User: Which surface of the Chitinophagaceae glycoside hydrolase family 25 protein does this nanobody cover?

Target: MDLLPGDLAPVLDVETYTGNDIDAFLNEIEVWLKLVEAHYGIKPVLYSNAAFYNQYLHDRFSDYPLWVAHYQNRDKPRVDREWQFWQHSETGRVNGIRGKVDFNVFNGDSASFEALRIPLKNR

Starting nanobody: QVQLVQSGGGLVQAGGSLRLSCAASVRFFELLVMGWYRQAPGKQRELVADIYPLGLTNYADSGKGRFTISRDNAKNTVYLQMNRLKPEDTAVYYCHARAMFLGAGDAWGQGTQVTVSS

Structure prediction before any mutation:
Amino acid sequence: MDLLPGDLAPVLDVETYTGNDIDAFLNEIEVWLKLVEAHYGIKPVLYSNAAFYNQYLHDRFSDYPLWVAHYQNRDKPRVDREWQFWQHSETGRVNGIRGKVDFNVFNGDSASFEALRIPLKNR
Amino acid sequence: QVQLVQSGGGLVQAGGSLRLSCAASVRFFELLVMGWYRQAPGKQRELVADIYPLGLTNYADSGKGRFTISRDNAKNTVYLQMNRLKPEDTAVYYCHARAMFLGAGDAWGQGTQVTVSS
């Protein structure tokens, strides 16, 4: 994926792990995040569901912007941290659109949104 | 766009060995989770093994202890070493790749036939 200055940061999709070595898996995720940050000059966004994040990701990755999926009928996702994006429905319907849609909310203002864009390289 | 080109496979006697290879045409191969799936006639495609960028592996029970997945990031290639093959291992084997990026799709190799005769 080729991203340019002004594009949003890349998003790592981490929602499940079915193996038997969670620590090794977290090391894989950490290296991915560091490599991508080094390449683009901005922290990637971490996408996960609330249960998986709370159970496995919070202790190591709380410094990354969070896009959390939590579909229960609530005012906010069940994570104990600041989050940037919340996917609160994948079974939602919008008048005039057939089928399921994903509903997302950004938690912040224009300045905090711009901080998630890939910067120009300094010279 | 990821293209996966497989090699290896063929006919082998039970107890024998084969090595499957899969070369990826992609930037950032080192960020992909690579894997092998197989599909016997009349059955669903099933995971055989996958491997993460740093080498974390996961194996299906059917091949555990006999099969070894490995990757060479310098050559953009993933391998499946299959030892002590059984007739039950007869299937079409597919290379698989996925990026961990949100919204990225899966990529599949063309498939290669492995036939294990008794």
């Amino acid at each position: 994926m080729d991203l340019l200055p002004g594009d949003l940061a890349p998003v790592l999709d981490v929602e499940t792990y079915t193996g038997n070595d969670i620590d090794a898996f977290l090391n894989e995720i950490e290296v991915w995040l560091k490599l991508v940050e080094a390449h683009y000059g901005i922290k990637p966004v971490l996408y996960s569901n609330a249960a998986f994040y709370n159970q496995y990701l919070h202790d190591r990755f709380s410094d990354y912007p969070l896009w959390v999926a939590h579909y229960q009928n609530r005012d906010k996702p069940r994570v104990d941290r600041e989050w940037q994006f919340w996917q609160h429905s994948e079974t939602g319907r919008v008048n005039g659109i057939r089928g399921k849609v994903d509903f997302n909310v950004f938690n912040g203002d224009s300045a905090s949104f711009e901080a998630l864009r890939i910067p120009l390289k300094n010279r | 766009q990821v293209q996966l080109v497989q090699s290896g496979g063929g006919l082998v006697q039970a107890g024998g060995s084969l090595r499957l290879s899969c070369a990826a045409s992609v930037r950032f191969f080192e960020l992909l989770v690579m894997g092998w799936y197989r599909q016997a006639p009349g059955k669903q495609r099933e995971l055989v093994a996958d491997i993460y960028p740093l080498g974390l592996t996961n194996y299906a029970d059917s091949g555990k202890g006999r099969f070894t997945i490995s990757r060479d990031n310098a050559k953009n290639t993933v391998y499946l070493q299959m030892n002590r093959l059984k007739p039950e291992d007869t299937a079409v084997y597919y290379c698989h790749a996925r990026a961990m990026f949100l919204g990225a799709g899966d990529a599949w190799g063309q498939g290669t036939q492995v036939t294990v005769s008794s």

Expert: CDR1 and CDR2 cover a helical face including target F25, E28, W32 and H39, while CDR3 pairs with the target strand V11 to D13. Numbering is sequential along each chain, not an antibody scheme. All structures and binding effects here are computed, with nothing measured.

User: The first round mutates the binder with L31P, Y52L and F101W. What happens?

Expert: L31 touches target W32, L35 and V36; Y52, target F25 and E28; F101, target M1, P10 and W32. The variant is predicted to bind better and becomes the parent. P31 keeps only target W32, adding a backbone hydrogen bond to it, while binder F28 takes over the other two. L52 keeps its partners and W101 adds target V11. Fuller hydrophobic coverage may explain the gain.

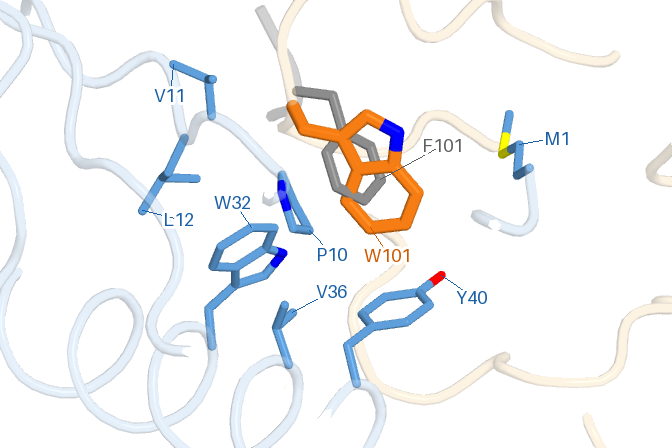
F101W, old side chain gray and new orange, with target M1, P10, V11 and W32 in blue. In every panel, a dashed line is a polar contact in that particular model; the discussion ignores those that don't recur across predictions.

User: What about L32R with L54E?

Expert: L32 rests on target M1, and L54 on target N27, E28 and V31. The pair is expected to hurt badly, leaving no reliable pose. Trading leucines for charges may cost packing, but neither mutation is isolated.

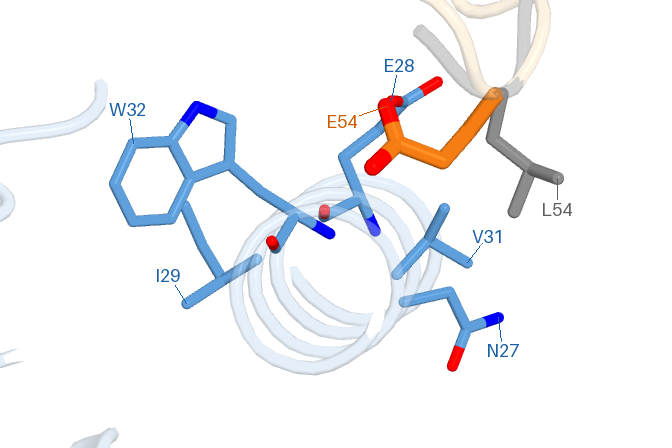
L54E overlaid on the parent's pose, near target N27, E28 and V31.

User: And F28N, E30I and L32M?

Expert: F28 lies against target L35, V36, H39 and Y40, E30 grazes target L35, and L32 meets target M1. This is far inferior by the score. The binder shifts: I30 reaches target M1, but N28 and M32 find no lasting partner. Losing the aromatic ring plausibly loosens this end.

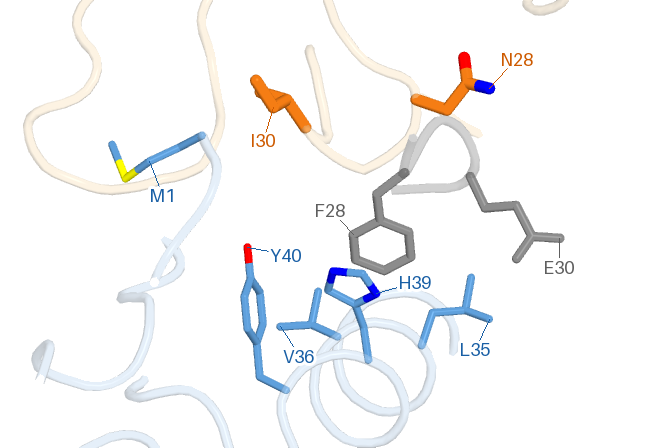
F28N and E30I beside target M1, L35 and H39.

User: How do P31R, L52P and G105I fare?

Expert: P31 contacts target W32, L52 covers target F25 and E28, and G105 brushes target M1. The set is predicted to be very harmful. No dependable pose emerges; proline might distort the start of CDR2.

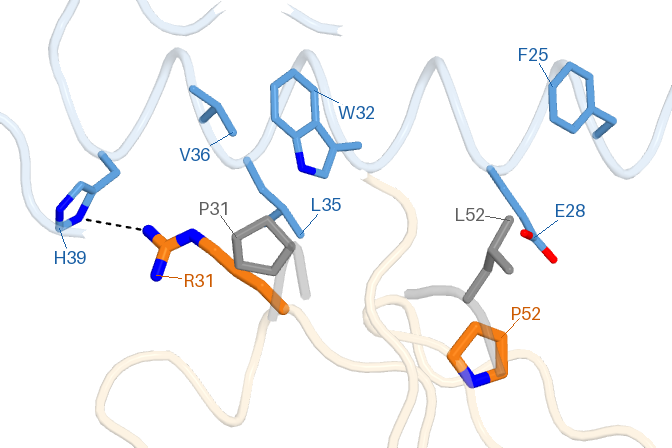
P31R and L52P with target F25, E28 and W32.

User: What of L54W, G55Y and L56N?

Expert: All three original backbones hydrogen-bond to target E28, with L54 also against target N27 and V31, and L56 against target A24 and F25. The variant is predicted to bind much worse and cannot be placed confidently. Added bulk may disrupt the turn around the carboxylate.

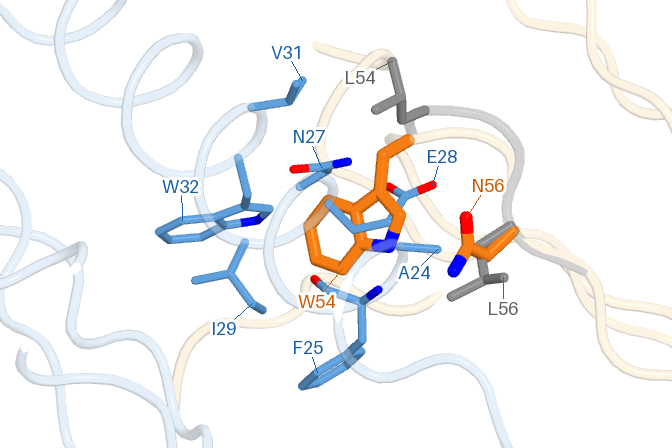
L54W and L56N overlaid on the parent's pose, near target F25, E28 and V31.

User: And G55Y alongside F28S and P53N?

Expert: G55 bonds to target E28, F28 covers target L35, V36, H39 and Y40, and P53 skims target E28 and W32. By the score, this is greatly inferior. The pose is uncertain, perhaps because both helix-binding loops are disturbed.

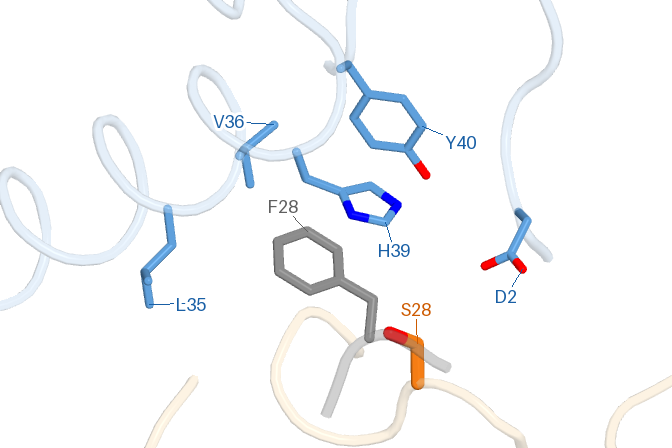
F28S beside target L35, V36, H39 and Y40.

User: What do L54R, L102S and G105S do?

Expert: L54 touches target N27, E28 and V31, and G105 grazes target M1. L102 pairs backbones with target V11 and nestles against it, D13 and Y47. These mutations are expected to hurt. R54 and S105 preserve the old contacts, but S102 only brushes target V11, and binder M100 loses its backbone bond to target D13. Hydrophobic bulk at 102 probably steadies the strand pairing.

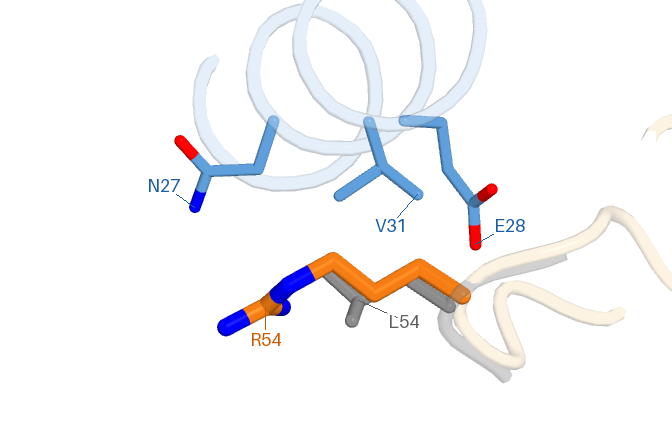
L54R with target N27, E28 and V31.

User: How about P31L, A99G and L102I?

Expert: P31 sits on target W32, A99 skims target M1, and L102 meets target V11, D13 and Y47. This design is superior by the score and becomes the parent. L31 keeps the backbone bond and reclaims target L35 and V36 from binder F28. I102 retains leucine's contacts, while G99 has no stable partner. Isoleucine's preference for strands may contribute.

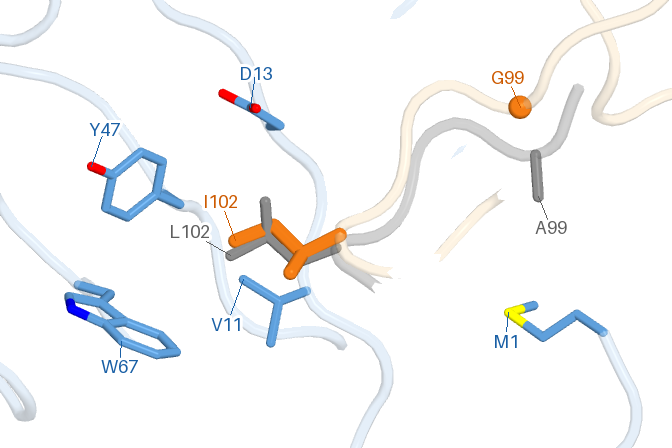
L102I and A99G near target M1, V11, D13 and Y47.

User: What happens with P53G and L54E?

Expert: P53 lightly touches target E28, while L54 bonds to it and contacts target N27 and V31. The pair is predicted to be helpful and is carried forward. G53 adds a backbone hydrogen bond to target E28; E54 loses only target N27. Glycine has the backbone NH that proline lacks, a likely advantage beside a carboxylate. L54E also appears in round two, so its companions evidently matter.

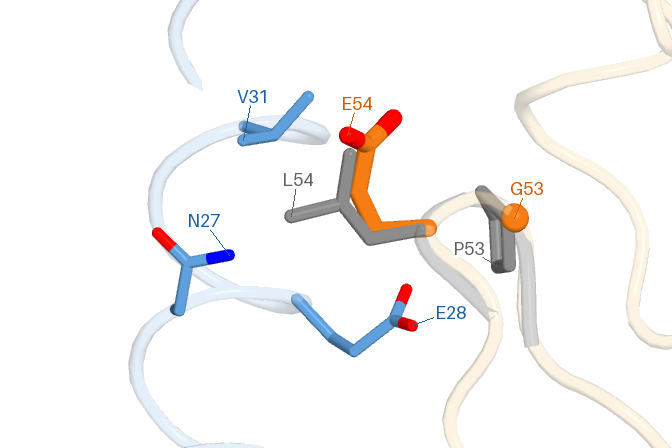
L54E and P53G beside target N27, E28 and V31.

User: And F28Y with G53Q?

Expert: F28 now leans on target H39, and G53 bonds to target E28. The variant is predicted to bind worse. Both contacts survive, Q53 adds a bond to target E28's backbone, and binder M100 gains target I29, so the contacts don't explain the decline.

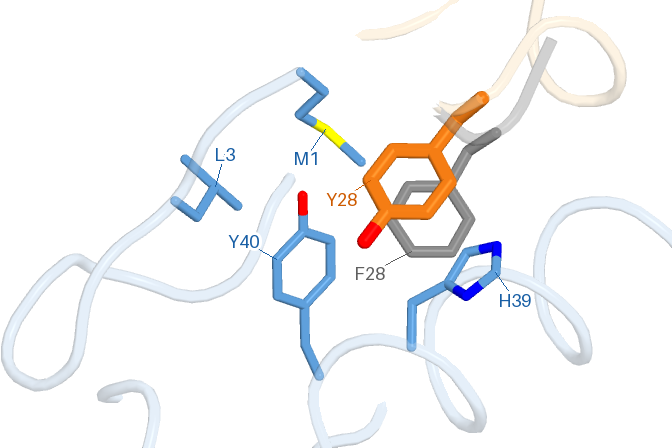
F28Y near target H39 and Y40.

User: What about W101L and G105L?

Expert: W101 lies against target M1 and W32; G105 has no regular partner. Together these are expected to hurt severely, and no trustworthy pose results. Leucine may underfill tryptophan's space or restrict the loop at 105.

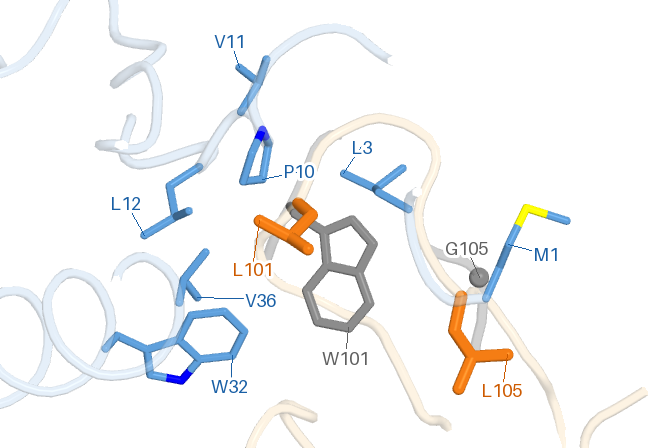
W101L and G105L with target M1, P10 and W32.

User: How does F28W with L52Y compare?

Expert: F28 touches target H39, and L52 target F25 and E28. The pair is predicted to be harmless but no real gain, so the parent stays. Both rings keep those partners, suggesting room for either size. Binder M100 gains target I29, while binder L31 loses its backbone bond.

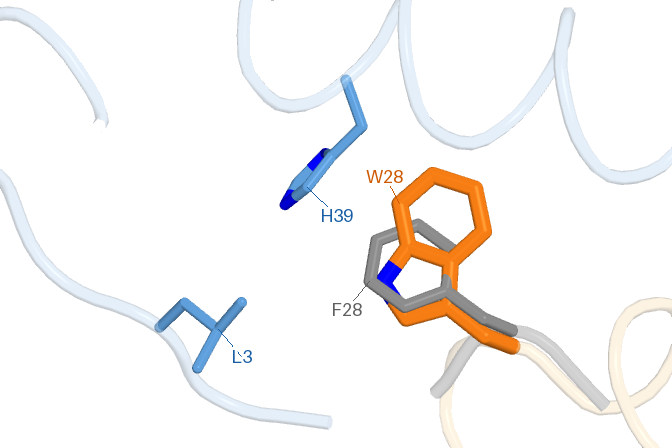
F28W beside target L3 and H39.

User: And F28I, R98E and G105E?

Expert: Only F28 has a steady partner, target H39. The result is far inferior by the score, with no reliable placement. Ring loss or added negative charge in CDR3 could be responsible.

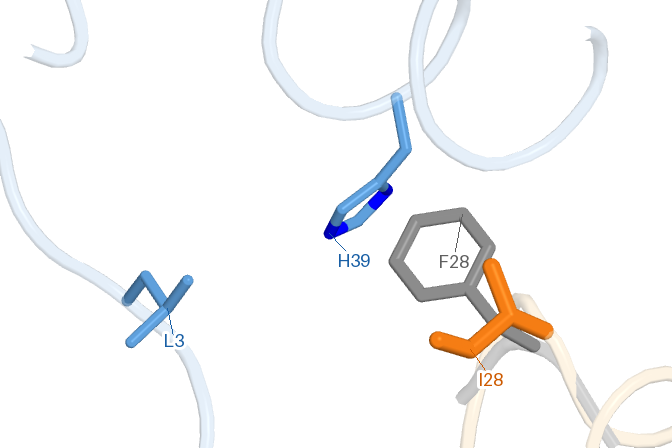
F28I beside target L3 and H39.

User: What comes of L31M, L52A and G53E?

Expert: L31 covers target W32, L35 and V36, L52 meets target F25 and E28, and G53 bonds to that glutamate. This variant is predicted to bind far worse, its pose unresolved. Alanine may leave a gap, and E53 may repel target E28.

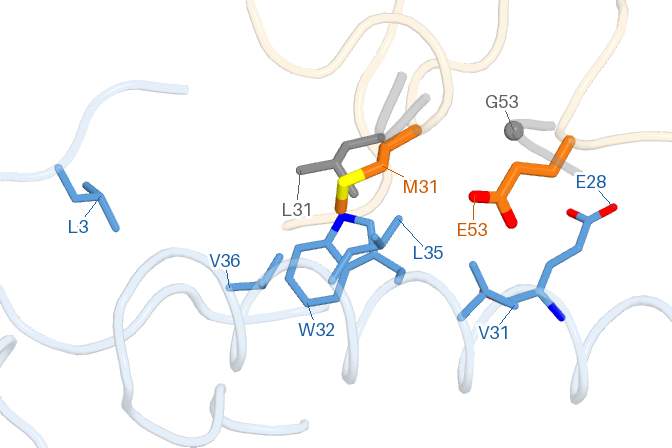
L31M and G53E near target E28, W32 and L35.

User: What about F28Y, E54N and W101F?

Expert: F28 contacts target H39; E54, target E28 and V31; W101, target M1 and W32. The combination is predicted to be strongly harmful and yields no convincing pose. The cause is unclear, since Y28 and F101 each sit at the interface in earlier designs.

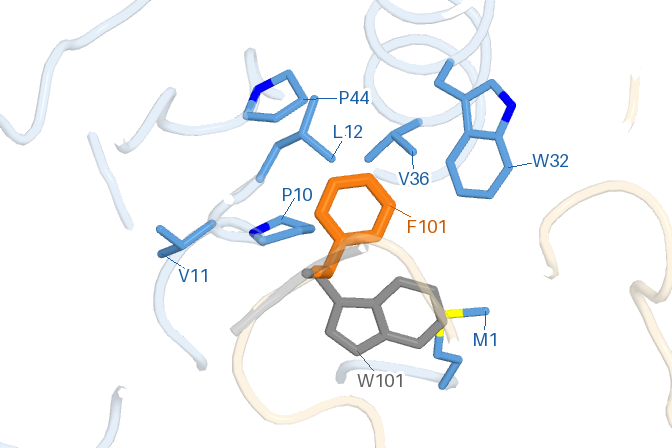
W101F with target M1, P10 and W32.

User: And L31M, L52V and I102T?

Expert: L31 rests on target W32, L35 and V36; L52 on target F25 and E28; I102 on target V11, D13 and Y47. These are expected to hurt greatly. The pose is uncertain; shorter valine and more polar threonine may weaken two hydrophobic patches at once.

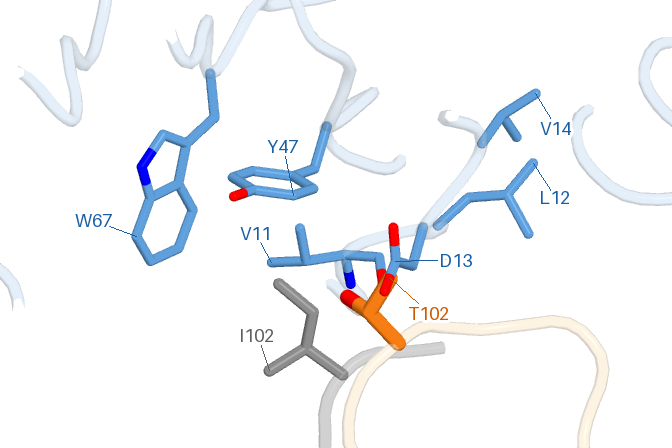
I102T overlaid on the parent's pose, near target V11, D13 and Y47.

User: Which design is best overall?

Expert: The one from round nine, carrying Y52L, P53G, L54E, A99G, F101W and L102I. It is predicted to bind far better than the start, with a confidently modelled interface.

Final nanobody: QVQLVQSGGGLVQAGGSLRLSCAASVRFFELLVMGWYRQAPGKQRELVADILGEGLTNYADSGKGRFTISRDNAKNTVYLQMNRLKPEDTAVYYCHARGMWIGAGDAWGQGTQVTVSS

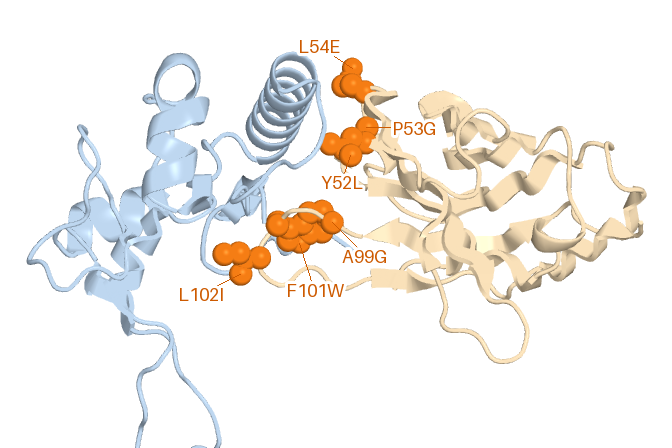
The final complex, target pale blue and binder pale orange, with side chains changed from the start as orange spheres.

User: What does this target want from a binder?

Expert: Along the helix, the predictions favor an aromatic at binder 28 against target H39, leucine at 31 over target W32, L35 and V36, and leucine or tyrosine at 52 against target F25. Binder 53 to 56 surround target E28 with backbone hydrogen bonds, using glycines at 53 and 55, while L56 covers target Y17, A24 and F25. In CDR3, they favor hydrophobic M100 and I102 pairing with target D13 and V11, and W101 against target M1 and W32.

They disfavor losing the ring at binder 28, small residues or proline at 52, small polar residues at 102, and replacing G55 or G105. Every round combines mutations, so these single-position preferences remain inferences.